Q: The target is the carrier domain of nonribosomal peptide synthetase 5 from Aspergillus fumigatus: QELENNLTDVVCECLGLEIQDVDADKSFWDLGAQSMDALKLQHLCEKRGVRVRLRDIFVSRSLLELATCAVII

The starting antibody Fv is: VH: QVQLVESGGGLIQPGGSLRLSCAVSGFTFSSYEKTWVRQAPGKGLEWVSVIFPNGNTKYADSVVGRFTISRDNSKNTLYLQMNSLRAEDTAVYYCASNVVDLEKEELKSYWGQGTLVTVSS VL: DIQMTQSPSTLSASVGDRVTITCRASQSIGTNLAWYQQKPGKAPKLLIYDASYLVSGVPSRFSGSGSGTEFTLTISSLQPDDFATYYCQQRKGGTPYTFGQGTKVDIK

Structure prediction before any mutation:
């Protein structure tokens, strides 16, 4: 899905990672994120016209799951 | 009300060991990363170590191999085991955690008041 | 490791002055930078995360900008509560996090 691909790109920007280092089956936290990175992720998504709730970032077990929670704005 | 309280500092000889504790209350302990930052007297801040919710850890080069960060989620307590202490490890040690209010979607940063470790003969 | 260099190391300023502090990274960190304030005998306080986002409760006279290797903290009109030492910290993933050496803001 296009949202999945966009979310992976945003996560790379958020955490300063290369695309080959991001496994979408991993959670945001498994990729090394800290709490302030969740706020950063939310901000970056909003710049691209996508809303993700902070609660969903915290509870999603994978980036794939998080993508299902994203809302185009 | 959130509190982080460090303890276990004191005077120790070079080569000795010391364990610091940070008791945490007021937020879900296991959900947030925990950090140790130190400050030598009259000097700047130095990041020491972090433990993530999944249990992964990172260390500054100056302490890797000598210090071990750990936690006990059932006691809401963060630890720093410091071995092979050197004079350069003399500092105030702070624990810290960045927490989010999921309702307001706001970042809160919490720090303890620090515990002094003095490494001297 | 990524080295962070702040300038100036010290500055003297009066209430009402515009204060600018810079932080340079030895390599690009994107926007992965935080600013902290510390008063004597106190723990640091986070002011700004991700280079430009103000933490809730921090006065709006504080602002941050920059990306890549050069970053700025600005206090638009210095207040008595702002005399403190300021630190930047890089937070790029996959590297040890490092602080700049600090900038002390003294009353003139």
């Amino acid at each position: 899905q296009e949202l999945e691909n966009n979310l992976t790109d945003v996560v790379c920007e958020c955490l300063g990672l290369e695309i080959q280092d991001v496994d979408a089956d991993k959670s945001f936290w498994d990729l090394g994120a800290q709490s302030m990175d969740a706020l950063k992720l939310q901000h970056l998504c909003e710049k691209r016209g996508v809303r993700v709730r902070l609660r969903d970032i915290f509870v999603s077990r994978s980036l794939l799951e998080l993508a299902t929670c994203a809302v185009i704005i | 009300q959130v509190q982080l309280v460090e303890s276990g500092g004191g005077l120790i000889q070079p080569g000795g060991s010391l364990r610091l504790s940070c008791a945490v209350s007021g937020f879900t302990f296991s959900s947030y990363e925990k950090t140790w930052v130190r400050q030598a007297p009259g000097k700047g801040l130095e990041w020491v170590s972090v433990i993530f919710p999944n249990g992964n850890t990172k260390y500054a080069d100056s302490v890797v191999g000598r210090f071990t960060i750990s936690r006990d989620n059932s006691k809401n307590t963060l630890y720093l085991q410091m071995n092979s202490l050197r004079a350069e490890d003399t500092a105030v040690y702070y624990c810290a955690s960045n927490v989010v209010d999921l309702e307001k979607e706001e970042l809160k940063s919490y720090w303890g008041q620090g515990t002094l470790v003095t490494v001297s003969s | 490791d990524i080295q962070m260099t702040q300038s100036p190391s010290t500055l003297s300023a009066s209430v009402g002055d515009r204060v600018t502090i810079t932080c340079r990274a030895s390599q690009s960190i994107g926007t992965n930078l935080a600013w902290y304030q510390q008063k004597p005998g106190k723990a640091p306080k986070l002011l700004i995360y991700d280079a430009s986002y103000l933490v809730s409760g921090v006065p709006s006279r504080f602002s941050g900008s920059g990306s890549g290797t050069e970053f700025t903290l600005t206090i638009s009109s210095l207040q008595p509560d702002d005399f403190a030492t300021y630190y930047c910290q890089q937070r790029k993933g996959g590297t040890p996090y490092t602080f700049g050496q600090g900038t002390k803001v003294d009353i003139k």

Where do they meet?

A: On a mostly helical surface of the target, where hydrophobic Met36, Leu39, Leu54 and Phe58 lie among polar Gln34, Ser35, Lys40, Gln42 and Arg55. All structures and effects described here are computed, not measured. Numbering is sequential along each chain, and each candidate is compared with the parent, the best design so far.

Q: Is the heavy-chain Leu102→Ile candidate a better binder than the starting design?

A: No, they are predicted to be on par, so the parent stays. In CDR-H3, leucine rests against target Leu54, Arg55 and Phe58. Isoleucine, equally hydrophobic but differently branched, gives up Leu54 at little apparent cost.

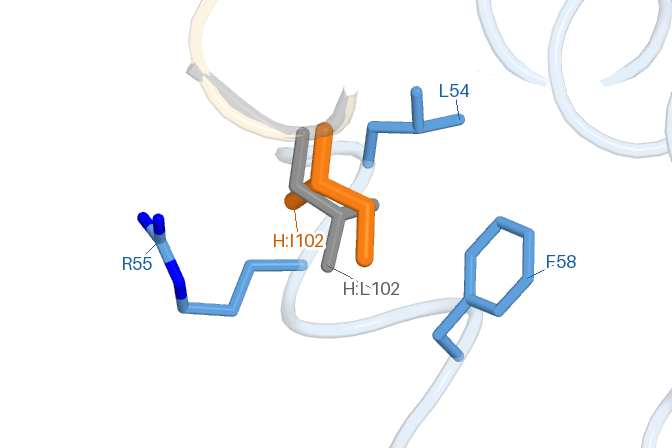
Heavy-chain Leu102→Ile by target Leu54, Arg55 and Phe58, with the old side chain gray, the new orange and the target's residues blue. Only one of the repeated predictions is pictured each time, with dashes for its possible hydrogen bonds; the text goes by what most predictions agree on, which may be fewer bonds.

Q: Heavy-chain Asn98→Gly + Leu102→Met with light-chain Asn32→Gly + Tyr49→Thr, and binding?

A: Predicted binding is impaired. The glycines lose hydrogen bonds to target Ser35 and Lys40, and methionine misses target Leu54. Framework Tyr49 covers target Met36 and Leu39 and bonds to His43, whereas threonine only grazes Met36. The shorter side chains probably leave gaps, though no single mutation can be blamed.

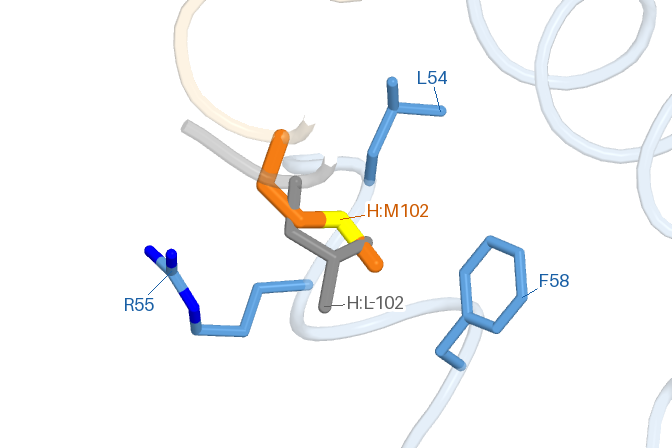
Heavy-chain Leu102→Met by target Leu54, Arg55 and Phe58.

Q: Does heavy-chain Leu107→Arg make a better or a worse binder?

A: A worse one, by prediction. Arginine lies against target Met36 and Leu39 as this CDR-H3 leucine does, but brings a charge to a greasy patch, which probably suits it poorly. Nearby heavy-chain Glu105 also loses its hydrogen bonds to target Gln42 and the Leu54 backbone.

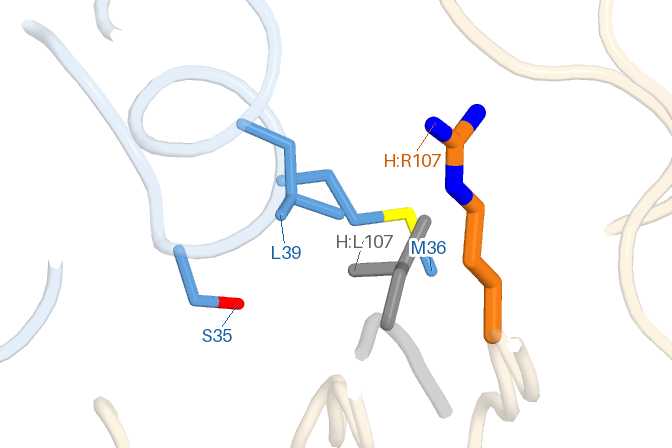
Heavy-chain Leu107→Arg by target Ser35, Met36 and Leu39.

Q: Does heavy-chain Leu102→Phe with light-chain Arg91→Tyr weaken binding?

A: It is predicted to strengthen it, and this becomes the parent. Phenylalanine keeps target Leu54, Arg55 and Phe58, offering them a broader surface. In CDR-L3, tyrosine drops arginine's hydrogen bond to target Gln34 but stays against Met36, removing a charge beside that hydrophobic residue. Either change could account for the gain.

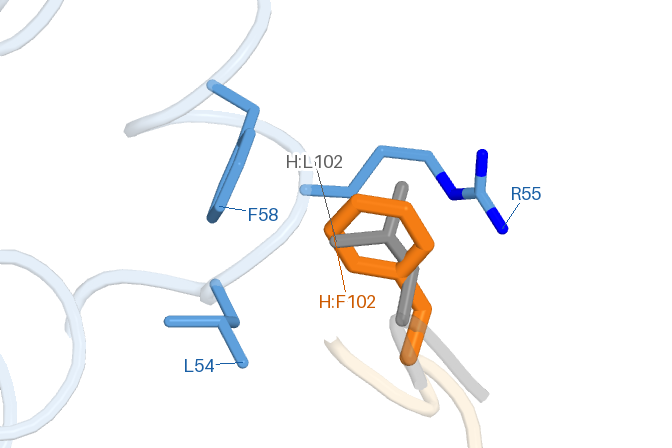
Heavy-chain Leu102→Phe by target Leu54, Arg55 and Phe58.

Q: Is heavy-chain Tyr32→Ser with light-chain Tyr49→Asn + Asp50→Trp + Lys92→Leu better than the parent?

A: No, it is predicted to be poorer. Replacing the tyrosines forfeits their packing on target Phe58, Met36 and Leu39, and Leu92 loses lysine's contact with target Gly16. Tryptophan reaches target Met36, Leu39 and Lys40, but cannot form aspartate's salt bridge with Lys40. The binder also shifts, and heavy-chain Glu33 loses its hydrogen bonds to target Ser35.

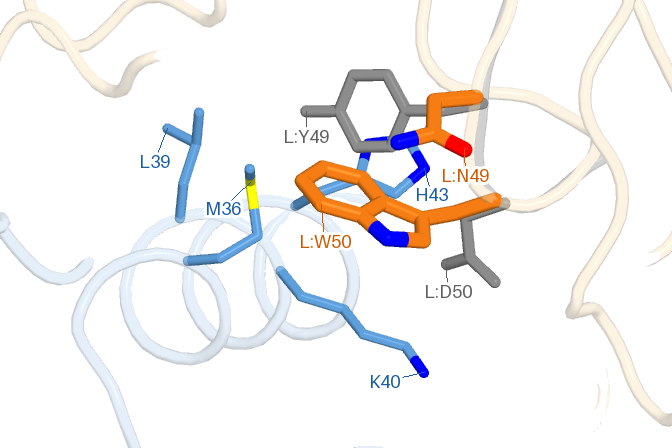
Light-chain Asp50→Trp + Tyr49→Asn by target Met36, Leu39, Lys40 and His43, with the old binder laid onto the new pose.

Q: What do heavy-chain Phe102→Pro + Glu105→Arg and light-chain Tyr49→Leu + Gly93→Val do to binding?

A: They impair it in the model. Proline retains only target Leu54, and light-chain Leu49 only target Met36. Arginine swaps glutamate's salt bridge with target Arg51 for one with Glu46 and leaves Leu54. Valine trades glycine's backbone bond to target Leu15 for packing on Leu15 and Gly32. The lost hydrophobic coverage may outweigh these additions.

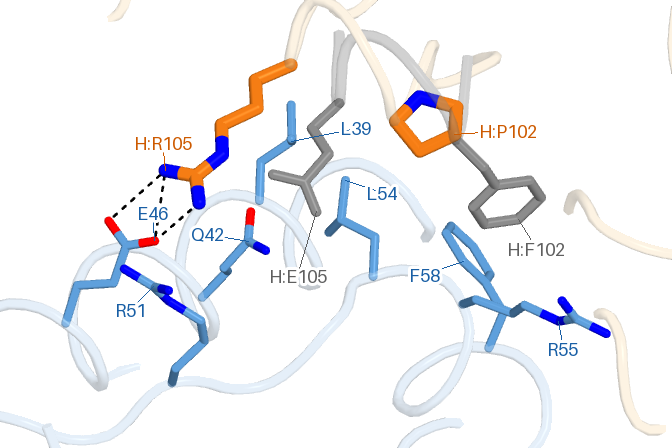
Heavy-chain Glu105→Arg + Phe102→Pro by target Gln42, Glu46, Arg51, Leu54 and Phe58.

Q: Better or worse with heavy-chain Asn54→Gly?

A: Better, as predicted, and it becomes the parent. In CDR-H2, asparagine touches target Trp29 and hydrogen-bonds to Asp30, while glycine hardly reaches either. Light-chain Lys92 gains a bond to the target Gly16 backbone, but the local contacts do not explain the improvement.

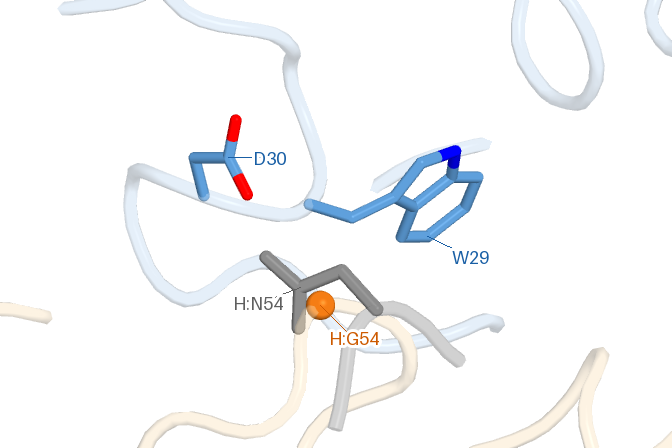
Heavy-chain Asn54→Gly by target Trp29 and Asp30.

Q: Is binding weaker with heavy-chain Gly54→Asn and light-chain Gly93→Phe?

A: Not weaker, just equivalent in the prediction, so the parent stays. Asparagine bonds to the target Trp29 backbone. In CDR-L3, phenylalanine replaces glycine's backbone bond to target Leu15 with packing on Leu15, Leu17, Leu31 and Gly32. That hydrophobic contact may offset the cost of restoring asparagine.

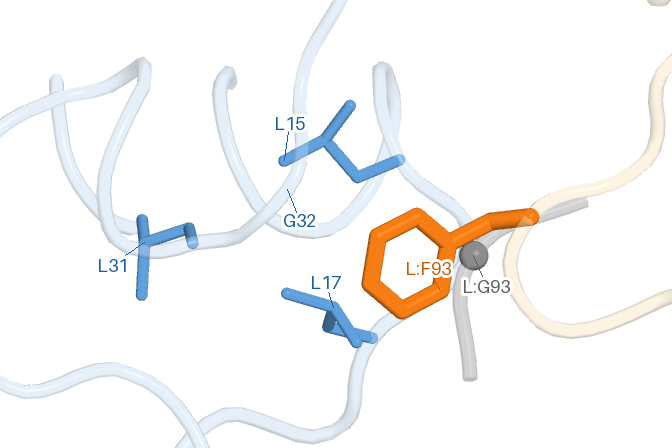
Light-chain Gly93→Phe by target Leu15, Leu17, Leu31 and Gly32.

Q: Is the light-chain Val55→Leu version a better binder?

A: No, the prediction puts it level with the parent, which stays. Neither side chain makes lasting contact with the target from this CDR-L2 position, so a conservative swap plausibly matters little.

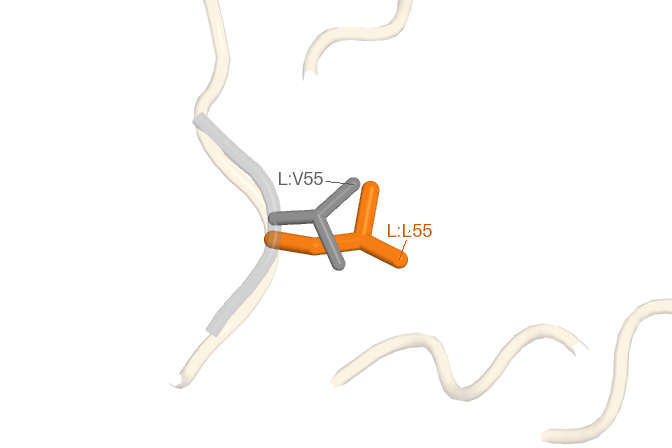
Light-chain Val55→Leu, with no target residue close enough to draw.

Q: Heavy-chain Pro53→Val + Gly54→Asn with light-chain Gly30→Ser + Gly93→Phe: what is the effect?

A: Predicted binding improves, and all four carry forward. Valine touches target Trp29 as proline does, and asparagine now bonds to the backbone of both Trp29 and Asp30. Serine adds a CDR-L1 hydrogen bond to target Lys40, and phenylalanine again covers the leucine cluster around target Leu15. Since Asn54 and Phe93 together are neutral, the gain seems to need Val53, Ser30 or both.

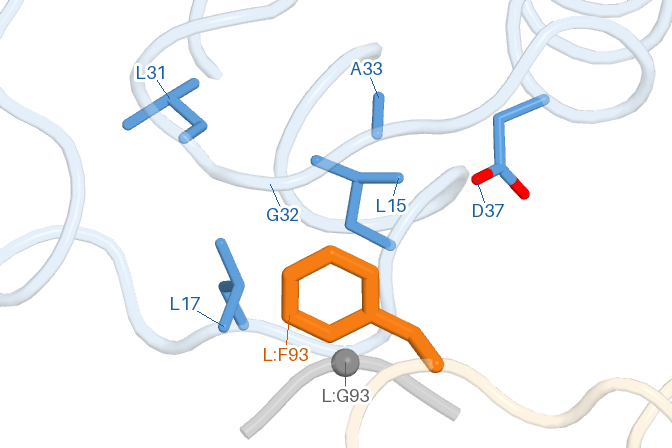
Light-chain Gly93→Phe by target Leu15, Leu17, Leu31 and Gly32.

Q: Does heavy-chain Glu105→Leu give a better or a worse binder?

A: A far worse one, according to the model. This CDR-H3 glutamate hydrogen-bonds to target Gln42 and the Leu54 backbone. Leucine still touches both residues, but its side chain cannot accept hydrogen bonds. With only one mutation involved, this strongly suggests that the polar bonds matter and packing cannot replace them.

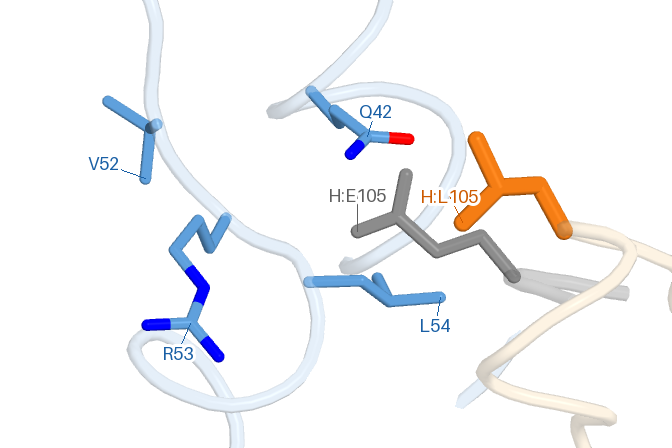
Heavy-chain Glu105→Leu by target Gln42, Val52, Arg53 and Leu54.

Q: Do heavy-chain Tyr32→Trp + Phe52→Leu + Asn98→Arg and light-chain Tyr53→Lys weaken binding?

A: Yes, predicted binding is much weaker. Tryptophan adds target Trp29 and Ser35 to tyrosine's Phe58 contact, and leucine touches target Gly32 as well as Gln34. Arginine bonds to target Gln34 and meets Met36, both only brushed by asparagine. Lysine, however, loses tyrosine's packing and hydrogen bond with target His43. That loss, crowding or the charge beside Met36 could be responsible.

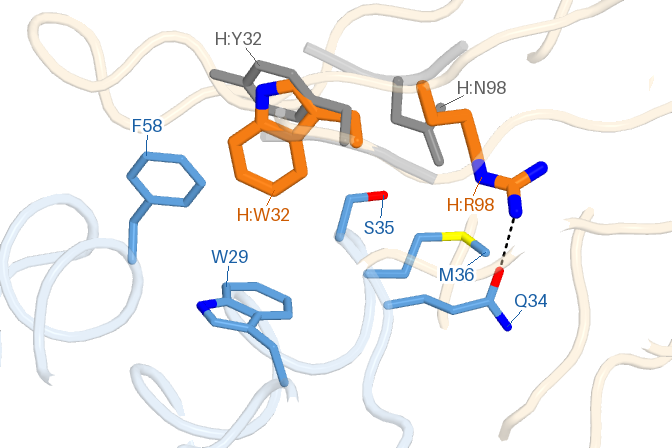
Heavy-chain Tyr32→Trp + Asn98→Arg by target Trp29, Gln34, Ser35, Met36 and Phe58.

Q: Does heavy-chain Asn98→Val + Leu107→Tyr beat the parent?

A: No, it is predicted to be far poorer. Valine makes firmer contact with target Ser35 and Met36, and tyrosine keeps leucine's packing while bonding to the target backbone at Ser35 and Leu39. Yet light-chain Leu46 and Tyr49 both lose target Met36, so the larger ring may be displacing its neighbours.

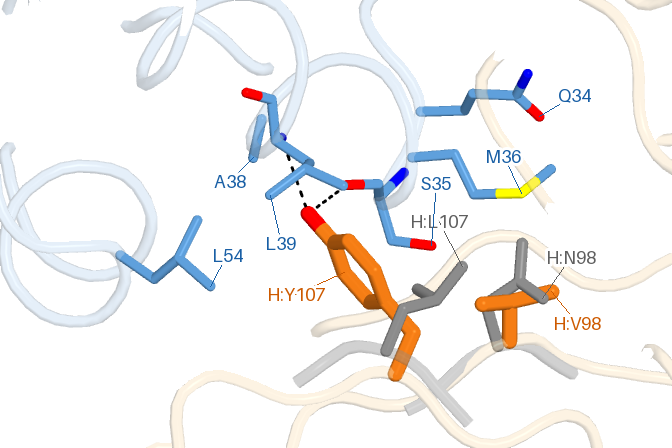
Heavy-chain Leu107→Tyr + Asn98→Val by target Ser35, Met36 and Leu39.

Q: Heavy-chain Val53→Pro + Phe102→Leu with light-chain Ile29→Val + Phe93→Arg, and binding?

A: It is expected to suffer. Both heavy-chain reversions keep their target partners, and light-chain position 29 stays out of contact. Arginine gains a salt bridge with target Asp37 and bonds to the Leu15 and Gly32 backbone, but abandons Leu17 and Leu31. Polar contacts may be a poor trade here, though the reversions could also contribute.

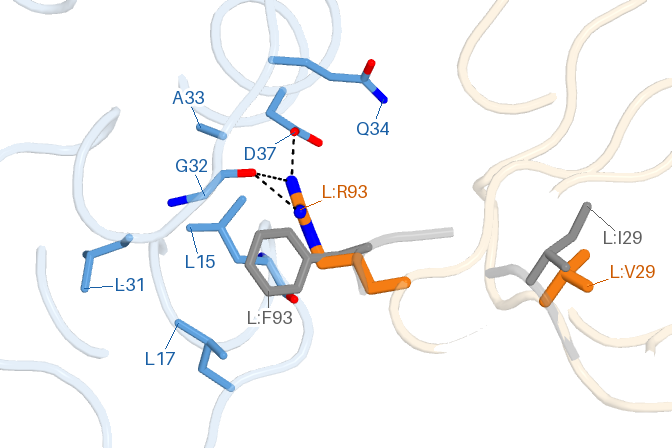
Light-chain Phe93→Arg + Ile29→Val, with target Leu15, Leu17, Leu31, Gly32 and Asp37.

Q: Is the binder better or worse with heavy-chain Asn98→Ala + Phe102→Tyr?

A: Worse, in the prediction. Alanine bonds through its backbone to target Ser35, which asparagine only skims. Tyrosine keeps target Arg55 and Phe58 but loses Leu54. Its hydroxyl may fit this patch poorly, although the two effects cannot be separated.

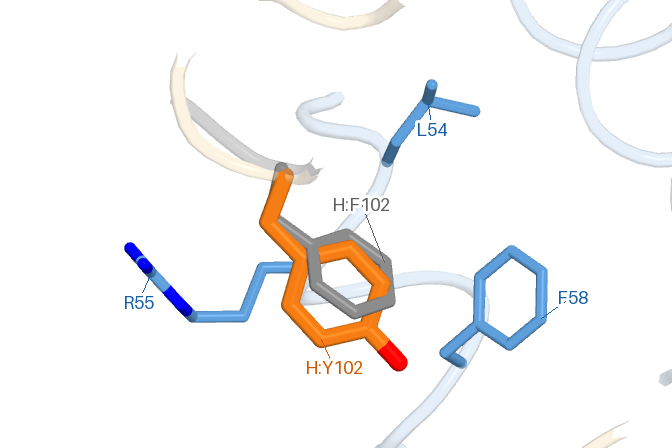
Heavy-chain Phe102→Tyr by target Leu54, Arg55 and Phe58.

Q: Does heavy-chain Tyr32→Gln + Leu107→Tyr make a weaker binder?

A: Yes, a much weaker one is predicted. Glutamine loses the aromatic contact between CDR-H1 and target Phe58. Tyr107 keeps target Met36 and Leu39 and bonds to Ser35, but light-chain Leu46 and Tyr49 again lose Met36. The repeat suggests that tyrosine is too bulky here, though it never appears alone.

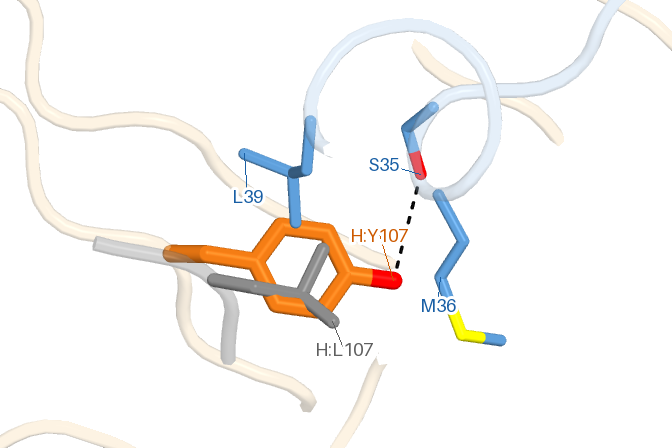
Heavy-chain Leu107→Tyr by target Ser35, Met36 and Leu39.

Q: Is heavy-chain Asn98→Gln + Phe102→His + Leu107→Asn with light-chain Tyr97→Leu an improvement?

A: No, predicted binding is poorer. Glutamine engages target Ser35 and Met36. His102 and Asn107 keep their predecessors' partners, and Asn107 adds a bond to target Ser35, but both put polar groups against hydrophobic surfaces, a likely cost. Light-chain Leu97 loses tyrosine's hydrogen bond to target Gln34.

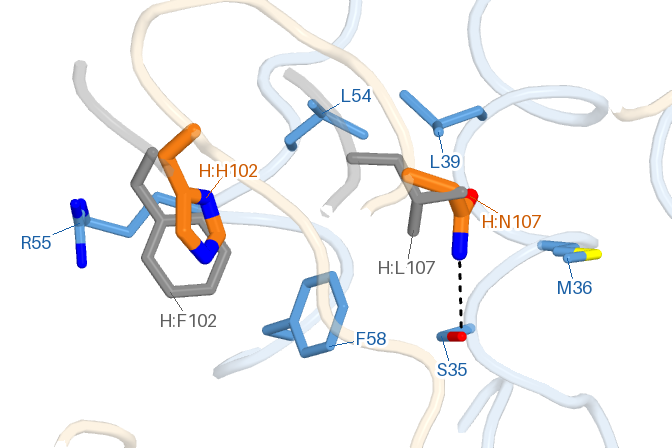
Heavy-chain Phe102→His + Leu107→Asn by target Met36, Leu39, Leu54, Arg55 and Phe58.

Q: How does heavy-chain Phe52→Leu with light-chain Asn32→Thr affect binding?

A: Predicted binding is about the same, so the parent stays. Leucine keeps phenylalanine's contact with target Gln34 and adds Gly32. Threonine loses asparagine's hydrogen bond to target Lys40, but light-chain Asp50 forms a salt bridge with that lysine, which may compensate.

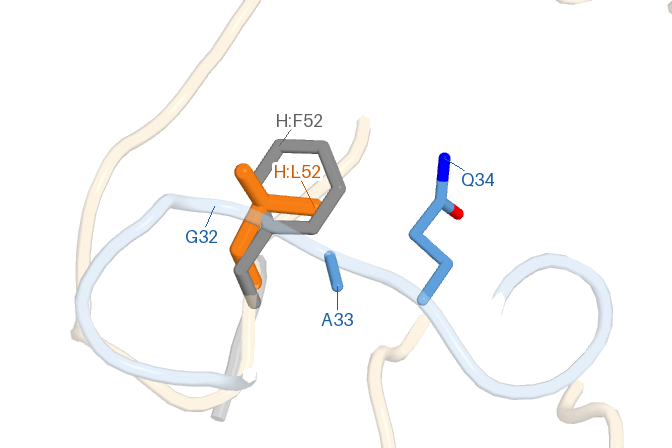
Heavy-chain Phe52→Leu by target Gly32, Ala33 and Gln34.

Q: Which design is best overall?

A: The one with heavy-chain Pro53→Val + Leu102→Phe and light-chain Gly30→Ser + Arg91→Tyr + Gly93→Phe. It is predicted to bind far better than the start, with a confidently modelled interface: VH: QVQLVESGGGLIQPGGSLRLSCAVSGFTFSSYEKTWVRQAPGKGLEWVSVIFVNGNTKYADSVVGRFTISRDNSKNTLYLQMNSLRAEDTAVYYCASNVVDFEKEELKSYWGQGTLVTVSS VL: DIQMTQSPSTLSASVGDRVTITCRASQSISTNLAWYQQKPGKAPKLLIYDASYLVSGVPSRFSGSGSGTEFTLTISSLQPDDFATYYCQQYKFGTPYTFGQGTKVDIK

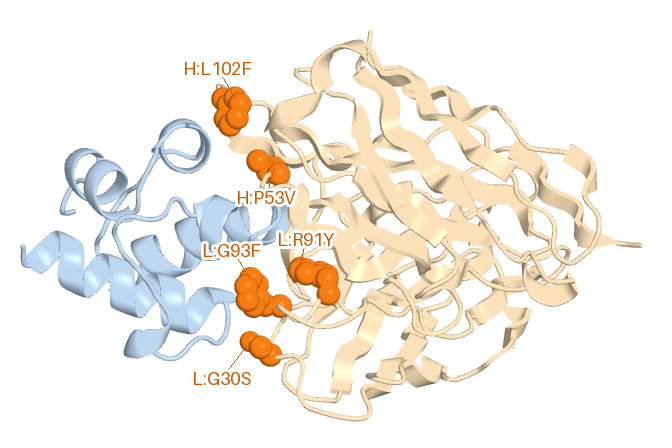
The final complex, with the target pale blue, the binder pale orange and side chains that differ from the start as orange spheres.

Q: What does this target want from a binder?

A: The predictions favor nonpolar cover for three patches. Target Met36 and Leu39 take heavy-chain Leu107 and light-chain Tyr49, with light-chain Tyr91 also on Met36. Target Leu54 and Phe58 take heavy-chain Val100 and Phe102, with heavy-chain Tyr32 on Phe58. Target Leu15, Leu17 and Leu31 take light-chain Phe93. Support for the aromatics comes from combined mutations, so their individual worth is uncertain.

Among polar contacts, the best supported is heavy-chain Glu105 bonding to target Gln42 and the Leu54 backbone. The favored design also pairs heavy-chain Glu33 with target Ser35, heavy-chain Glu103 with target Arg55, and small polar CDR-L1 residues with target Lys40.

The predictions argue against leucine at heavy-chain 105, charge or probably extra bulk at heavy-chain 107, and stripping away the interface tyrosines. They favor matching each patch's shape and chemistry over simply adding contacts.